Interviewer: The target is a DUF192 domain-containing protein from Acidithiobacillus: MGLWREDERILQLFVAETWWSRARGLLGRPHLASDQGLWIAPCASVHGLGMSYPIDVVFLDAAQRIRRCARLQPWGMALCRDAAITIEIAAGACHRLALEPGQHLRRGPL

The starting binder is a nanobody, numbered sequentially along its chain: QVQLVESGGGLVQAGGSLRLSCAASGSISSISIDGWYRQAPGKQRELVAAIAWNGMTGYADSVKGRFTLSRDNAKNTVYLQMNSLKPEDTAVYYCNVQSEDNYWGQGTQVTVSS

In silico complex, binder last:
Amino acid sequence: MGLWREDERILQLFVAETWWSRARGLLGRPHLASDQGLWIAPCASVHGLGMSYPIDVVFLDAAQRIRRCARLQPWGMALCRDAAITIEIAAGACHRLALEPGQHLRRGPL
Amino acid sequence: QVQLVESGGGLVQAGGSLRLSCAASGSISSISIDGWYRQAPGKQRELVAAIAWNGMTGYADSVKGRFTLSRDNAKNTVYLQMNSLKPEDTAVYYCNVQSEDNYWGQGTQVTVSS
């Protein structure tokens, strides 16, 4: 599955929508490559316990518009009260892909 | 709006044990990370242990296997059981609650004599 902005695929996307996969997030999985992301829904908050490296986090509202981009440090947390979806991506990917509040993202084919 | 009350610090001989408590008063978001940091003289404050809203815990490598974090939700209290204490564990220990805001206790001194 891919993450798309308009007609451009920007990431390979993994999806976590089961109750247990949402609780686990990236824990116990291989590190995300720079072109990969984890879509977690419903989700408005994440923590970095058990992680040894930072990541970037993108919060989307129910209309799939970006509400916040944040850096999640090990042992830290990030949240966005208006979010319905959280996307975990490699640290620096928010800057590299110029992800900014207001943009619309969708799931689509690779 | 959140007050953190720490207790349980003190002086103990190497190899001994202490149990720190942090009771939270006031309204706390259910989405939080509760934990303990410590700071020795001349050093930076460092994470010791933390527990997230989903019950997951984490420990600094220097304390794994010796320290155990637990939470009593009915009492709104977090405990740090510190076993096999070493002189290197001597520090001021701070309770911390991360949420939308970041709350700190006043600190409690732990001194481990050789």

Designer: All structures and binding effects here are computed estimates, untested by experiment.

Interviewer: In which direction does the binder substitution S32P push binding?

Designer: Sharply downward, by prediction. Ser32 in CDR1 only grazes target Met77, yet the mutant has no reliable binding pose. Proline may restrict the loop's backbone unfavorably.

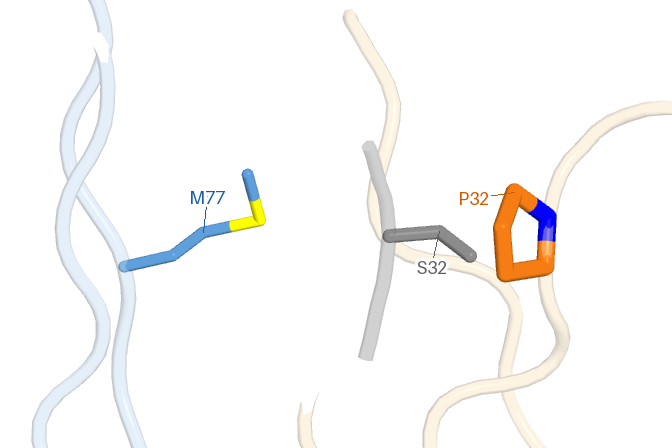
S32P overlaid on the baseline pose near target Met77, with the old side chain gray, the new one orange and target residues blue. The close-ups each come from a single predicted structure, whose polar contacts are dashed; the text counts only contacts that most of the models share.

Interviewer: How would you categorise G58N: affinity-enhancing, reducing or neutral?

Designer: Strongly affinity-reducing, as modelled. Gly58 in CDR2 lies at the edge of target Leu49 and Trp75. With asparagine, no convincing complex forms, perhaps because there is little room for a side chain.

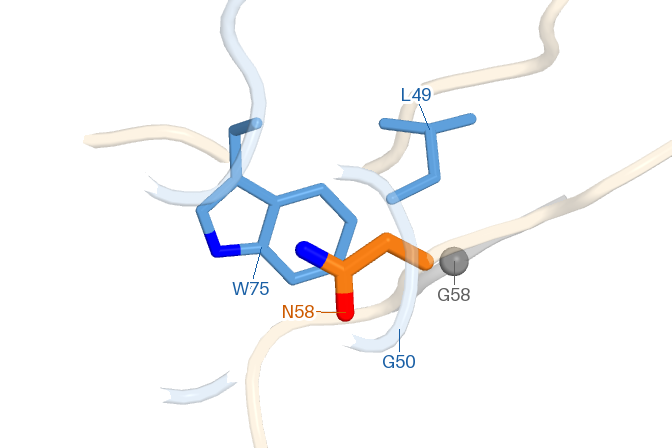
G58N overlaid on the baseline pose, with target Leu49, Gly50 and Trp75.

Interviewer: What is the expected outcome of M56L relative to the baseline?

Designer: Likely impaired. Met56 in CDR2 rests against target Leu27, His47 and Leu49, whereas the mutant's placement is uncertain. Leucine is also hydrophobic, so methionine's reach and flexibility may matter.

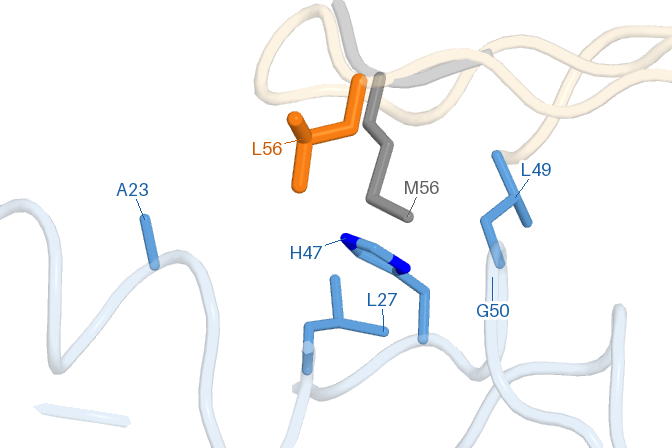
M56L with target Leu27, His47 and Leu49.

Interviewer: Does I33T make the binder less sticky toward the target?

Designer: Yes, far less sticky in the prediction. Ile33 in CDR1 nestles against target His47, Leu49 and Met77. Threonine yields no dependable pose, plausibly because it is too small and polar for this largely hydrophobic patch.

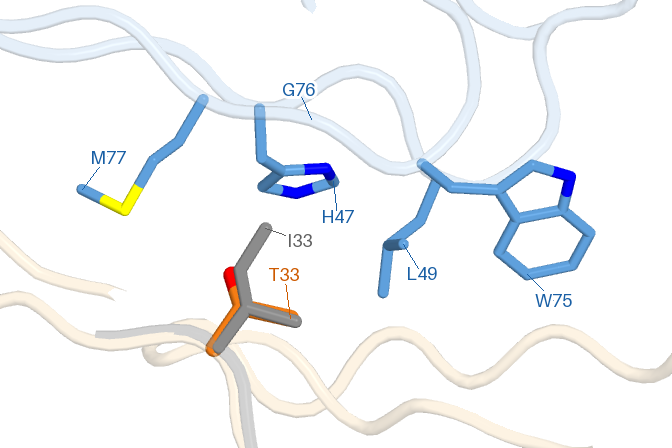
I33T overlaid on the baseline pose, with target His47, Leu49 and Met77.

Interviewer: After N54D, how well does the nanobody bind?

Designer: It is predicted to bind far better, and this mutant becomes the baseline. Asn54 in CDR2 hydrogen-bonds to target His47; aspartate keeps that bond and also packs against the histidine. Its negative charge may strengthen the pairing, especially if the ring is protonated.

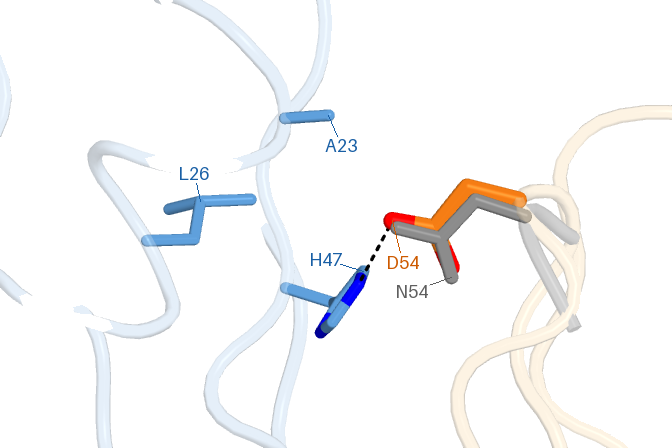
N54D with target Ala23, Leu26 and His47.

Interviewer: Your verdict on I51W: a help, a hindrance or neither?

Designer: A major predicted hindrance. Ile51 in CDR2 hardly reaches target Leu49, yet the mutant cannot be placed with confidence. Bulky tryptophan might distort the neighboring binder residues that do engage the target.

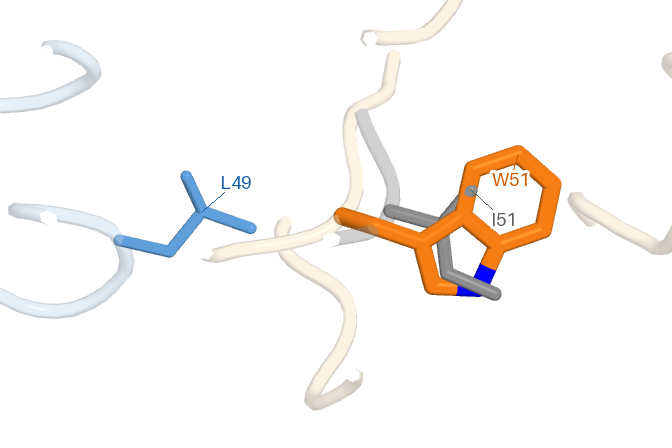
I51W overlaid on the baseline pose, with target Leu49.

Interviewer: Which way does M56S move binding?

Designer: Steeply downward in the model, leaving no reliable pose. Small, polar serine probably cannot replace methionine's packing against target Leu27, His47 and Leu49. Together with the leucine result, that suggests a need for a long, flexible, nonpolar side chain.

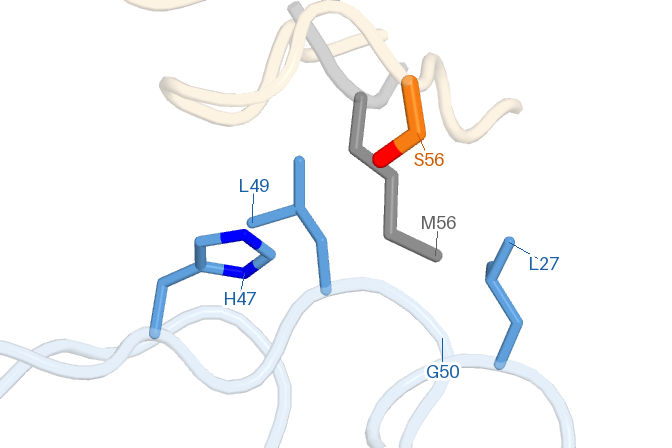
M56S overlaid on the baseline pose, with target Leu27, His47 and Leu49.

Interviewer: How do you categorise A52G, T57I and E100D together?

Designer: As strongly reducing predicted affinity. In the baseline, binder Ala52 contacts target His47, binder Thr57 skims target Leu49, and Glu100 in CDR3 lies against target Leu79 while forming a salt bridge with Arg81. The mutant has no convincing pose. Shortening two contacting side chains could be responsible, but the effects cannot be separated.

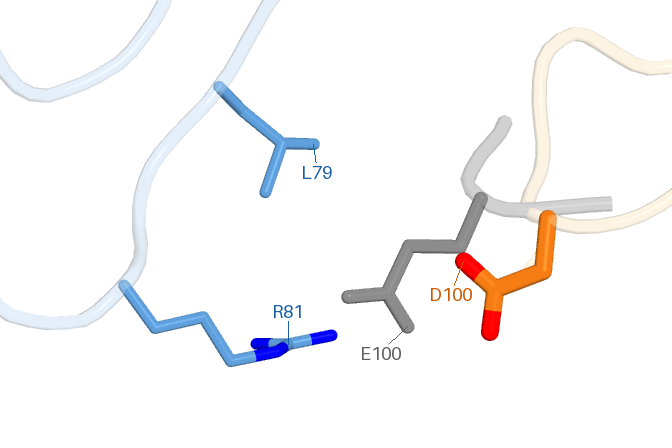
E100D overlaid on the baseline pose, with target Leu79 and Arg81.

Interviewer: What should we expect from I31P, T57I and S99T against the baseline?

Designer: Likely improved binding, and all three carry forward. In CDR1, Ile31 only brushes the target, whereas Pro31 packs against its Met77 and Leu79. The backbone of binder Ser30 gains a hydrogen bond to target Arg81, although binder Ile33 loses its packing against target His47. Binder positions 57 and 99 stay peripheral. Proline may shape the loop favorably, but no substitution can take sole credit.

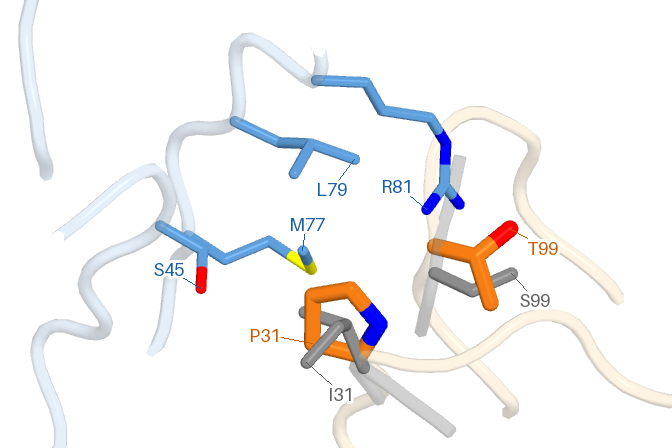
I31P and S99T with target Ser45, Met77, Leu79 and Arg81.

Interviewer: With S29I, P31V and A50H, does the binder become less sticky?

Designer: Yes, much less, by prediction, and its pose is unresolved. The proline lying against target Met77 and Leu79 is gone. Binder Ser29 and Ala50 make only marginal contacts in the baseline, the former with target Arg81, the latter with Leu49 and Trp75. A reshaped loop or crowding by histidine could each contribute.

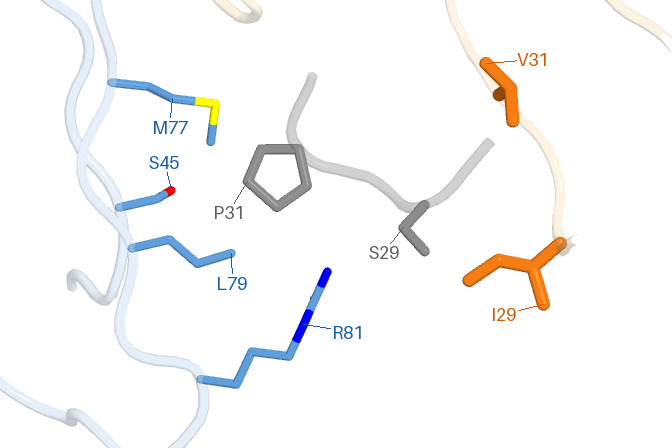
P31V and S29I overlaid on the baseline pose, with target Met77, Leu79 and Arg81.

Interviewer: How well does it bind after I57V, Y59D and E100S?

Designer: Less well, the model suggests. Binder positions 57 and 59 remain on the fringe, but Ser100 loses glutamate's packing against target Leu79 and its salt bridge to Arg81. Binder Ser30 also loses its bond to that arginine. These losses are a plausible cause, though the other substitutions may contribute.

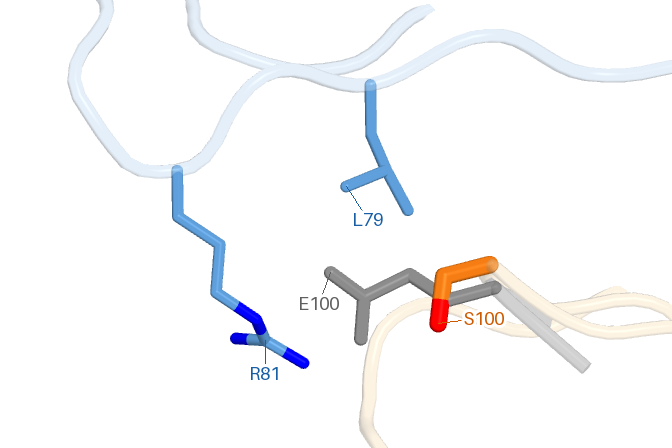
E100S with target Leu79 and Arg81.

Interviewer: Is I33L a help, a hindrance or neither?

Designer: Neither, really, as computed, so the baseline keeps isoleucine. Leucine covers the same target residues, Leu49, Gly76 and Met77. Binder Pro31 gains packing against target Ser45, while binder Gln98 loses it against target Met77. A similarly sized hydrophobic side chain seems acceptable here.

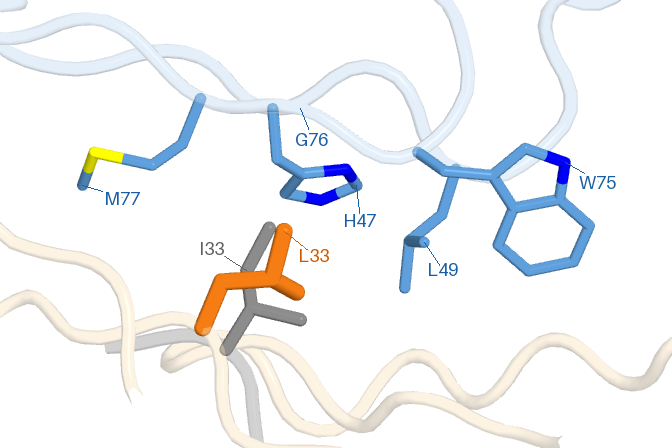
I33L with target Leu49, Gly76 and Met77.

Interviewer: In which direction does E100W push binding?

Designer: Downward, in the prediction. Tryptophan lies against target Leu79 and Arg81 but cannot form the salt bridge, and binder Ser30 loses its hydrogen bond. Packing alone apparently does not replace a complementary charge.

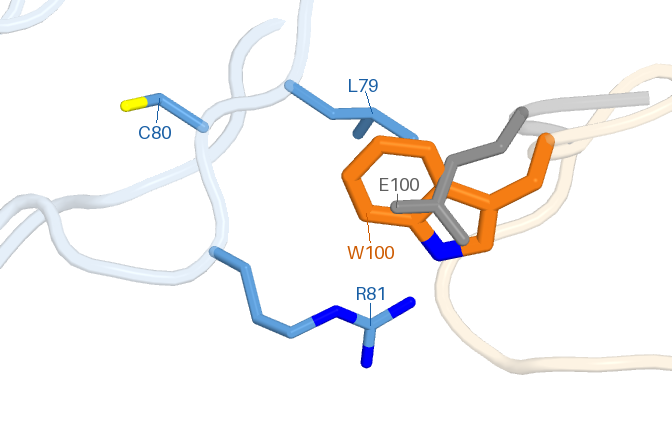
E100W with target Leu79, Cys80 and Arg81.

Interviewer: Is the combination of S29R, I51L and I57Y affinity-enhancing, reducing or neutral?

Designer: About neutral, as modelled, and the baseline stands. Binder Arg29 packs against target Arg81, bringing two positive charges together, while binder Leu51 and Tyr57 only skim target Leu49. Binder Pro31 and Ala50 gain packing against target Ser45 and Leu49, respectively. Added contact and repulsion may cancel.

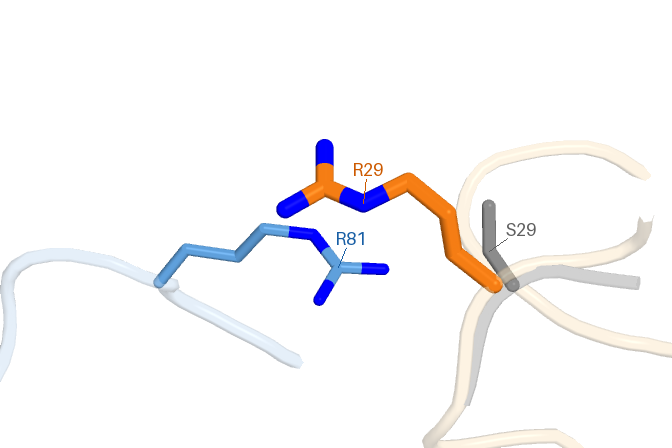
S29R with target Arg81.

Interviewer: What is the expected outcome of S30M?

Designer: Likely comparable to the baseline, which keeps serine. Both residues hydrogen-bond to target Arg81 through the binder's backbone, which probably explains why swapping the side chain matters little.

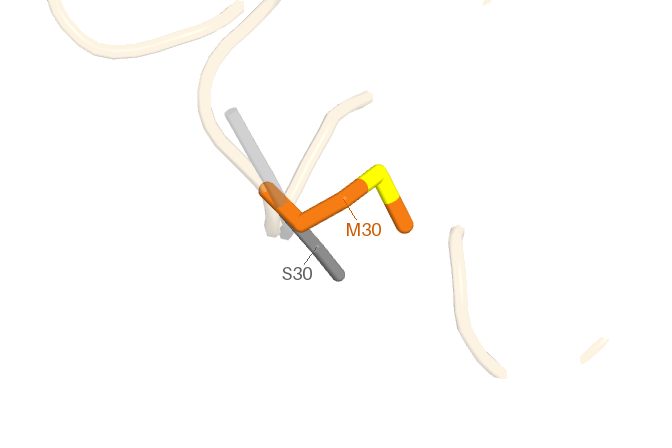
S30M, with no target residue close enough to be drawn.

Interviewer: Does Q98Y leave the binder less sticky?

Designer: Yes, according to the model. Gln98 in CDR3 hydrogen-bonds to the backbone of target Trp75. Tyrosine keeps the packing against target Gly76 and Met77 but loses that bond. Its bulk may also displace CDR1, since binder Ser30, Pro31 and Ile33 lose contacts with target Arg81, Leu79 and Met77, respectively.

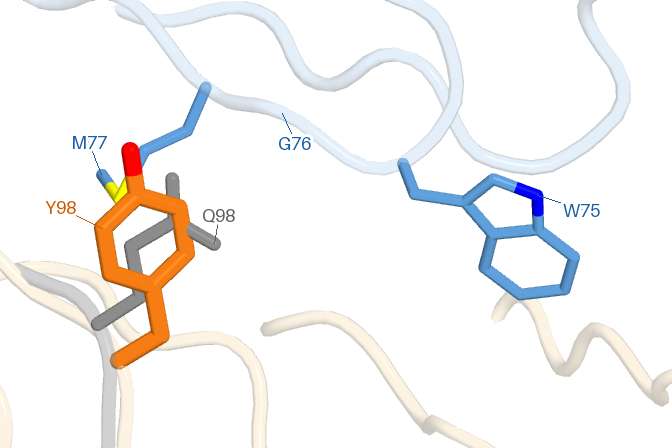
Q98Y with target Trp75, Gly76 and Met77.

Interviewer: After I33R, how well does it bind?

Designer: It is expected to bind less well. Arginine still lies against target Leu49 and Met77, though no longer Gly76, and hydrogen-bonds to the backbone of target Trp75. However, binder Gln98 loses its own bond there. One bond replaces another, probably at the cost of placing a charge in nonpolar surroundings.

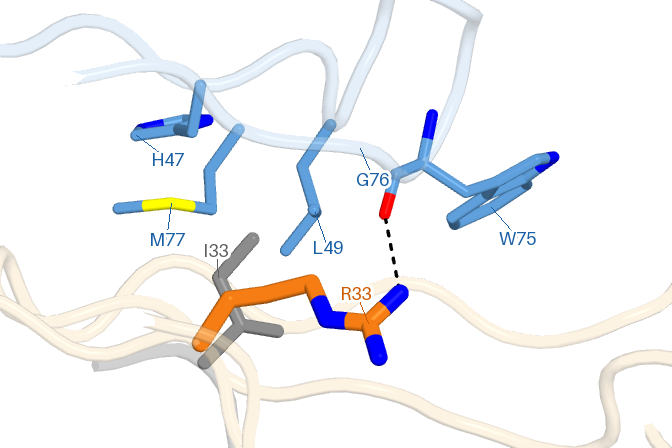
I33R with target Leu49, Trp75, Gly76 and Met77.

Interviewer: What is your verdict on I33S, G58N and E100L together?

Designer: A severe predicted hindrance, with no trustworthy pose. The binder gives up the isoleucine covering target Leu49, Gly76 and Met77, and the charge paired with target Arg81. G58N is also unfavorable alone in the starting design, so all three may contribute.

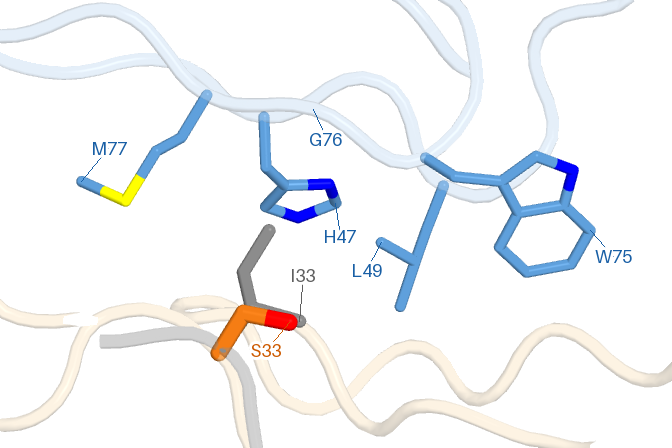
I33S overlaid on the baseline pose, with target Leu49, Gly76 and Met77.

Interviewer: Which way does D54A push binding?

Designer: Downward, as computed. Aspartate's hydrogen bond and packing with target His47 disappear, and alanine makes no lasting contact. That supports the idea that this histidine favors a polar partner.

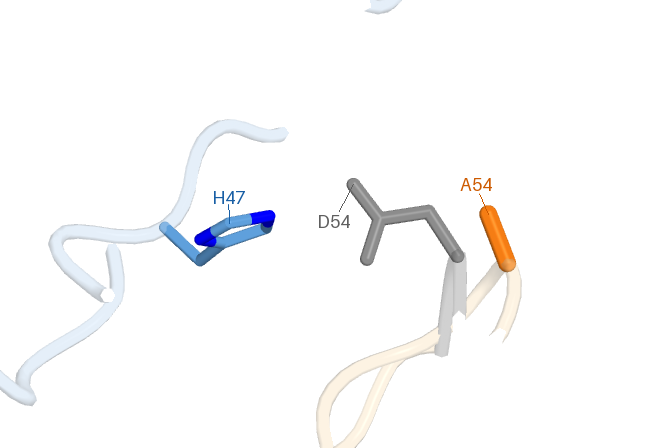
D54A with target His47.

Interviewer: Which design is best overall?

Designer: The one carrying I31P, N54D, T57I and S99T. It is predicted to bind far better than the start, with moderate confidence in its interface: QVQLVESGGGLVQAGGSLRLSCAASGSISSPSIDGWYRQAPGKQRELVAAIAWDGMIGYADSVKGRFTLSRDNAKNTVYLQMNSLKPEDTAVYYCNVQTEDNYWGQGTQVTVSS

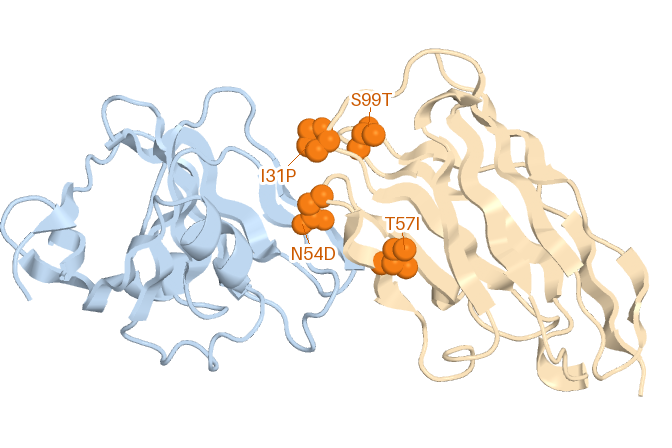
The final complex, with the target pale blue, the binder pale orange and side chains that differ from the start as orange spheres.

Interviewer: What does this target want from a binder?

Designer: The predictions favor hydrophobic packing supported by specific polar contacts. For packing, they favor isoleucine or leucine at binder position 33 against target Leu49 and Met77, and methionine at 56 against target Leu27, His47 and Leu49. Binder Pro31 fits against target Met77 and Leu79, though its support comes only from combined substitutions. Binder Trp53 covers target Ser45, Val46, His47 and Met77, and framework Leu47 meets target Trp75, but neither is varied here.

The favored polar partners are binder Asp54 for target His47, binder Gln98 for the backbone of target Trp75, and binder Glu100 for target Arg81.

In the binder, the predictions argue against small polar or positively charged residues at 33, shorter side chains at 56, and trading those polar partners for alanine or aromatic bulk. They also disfavor proline at 32, tryptophan at 51 and asparagine at 58, even though these positions scarcely meet the target.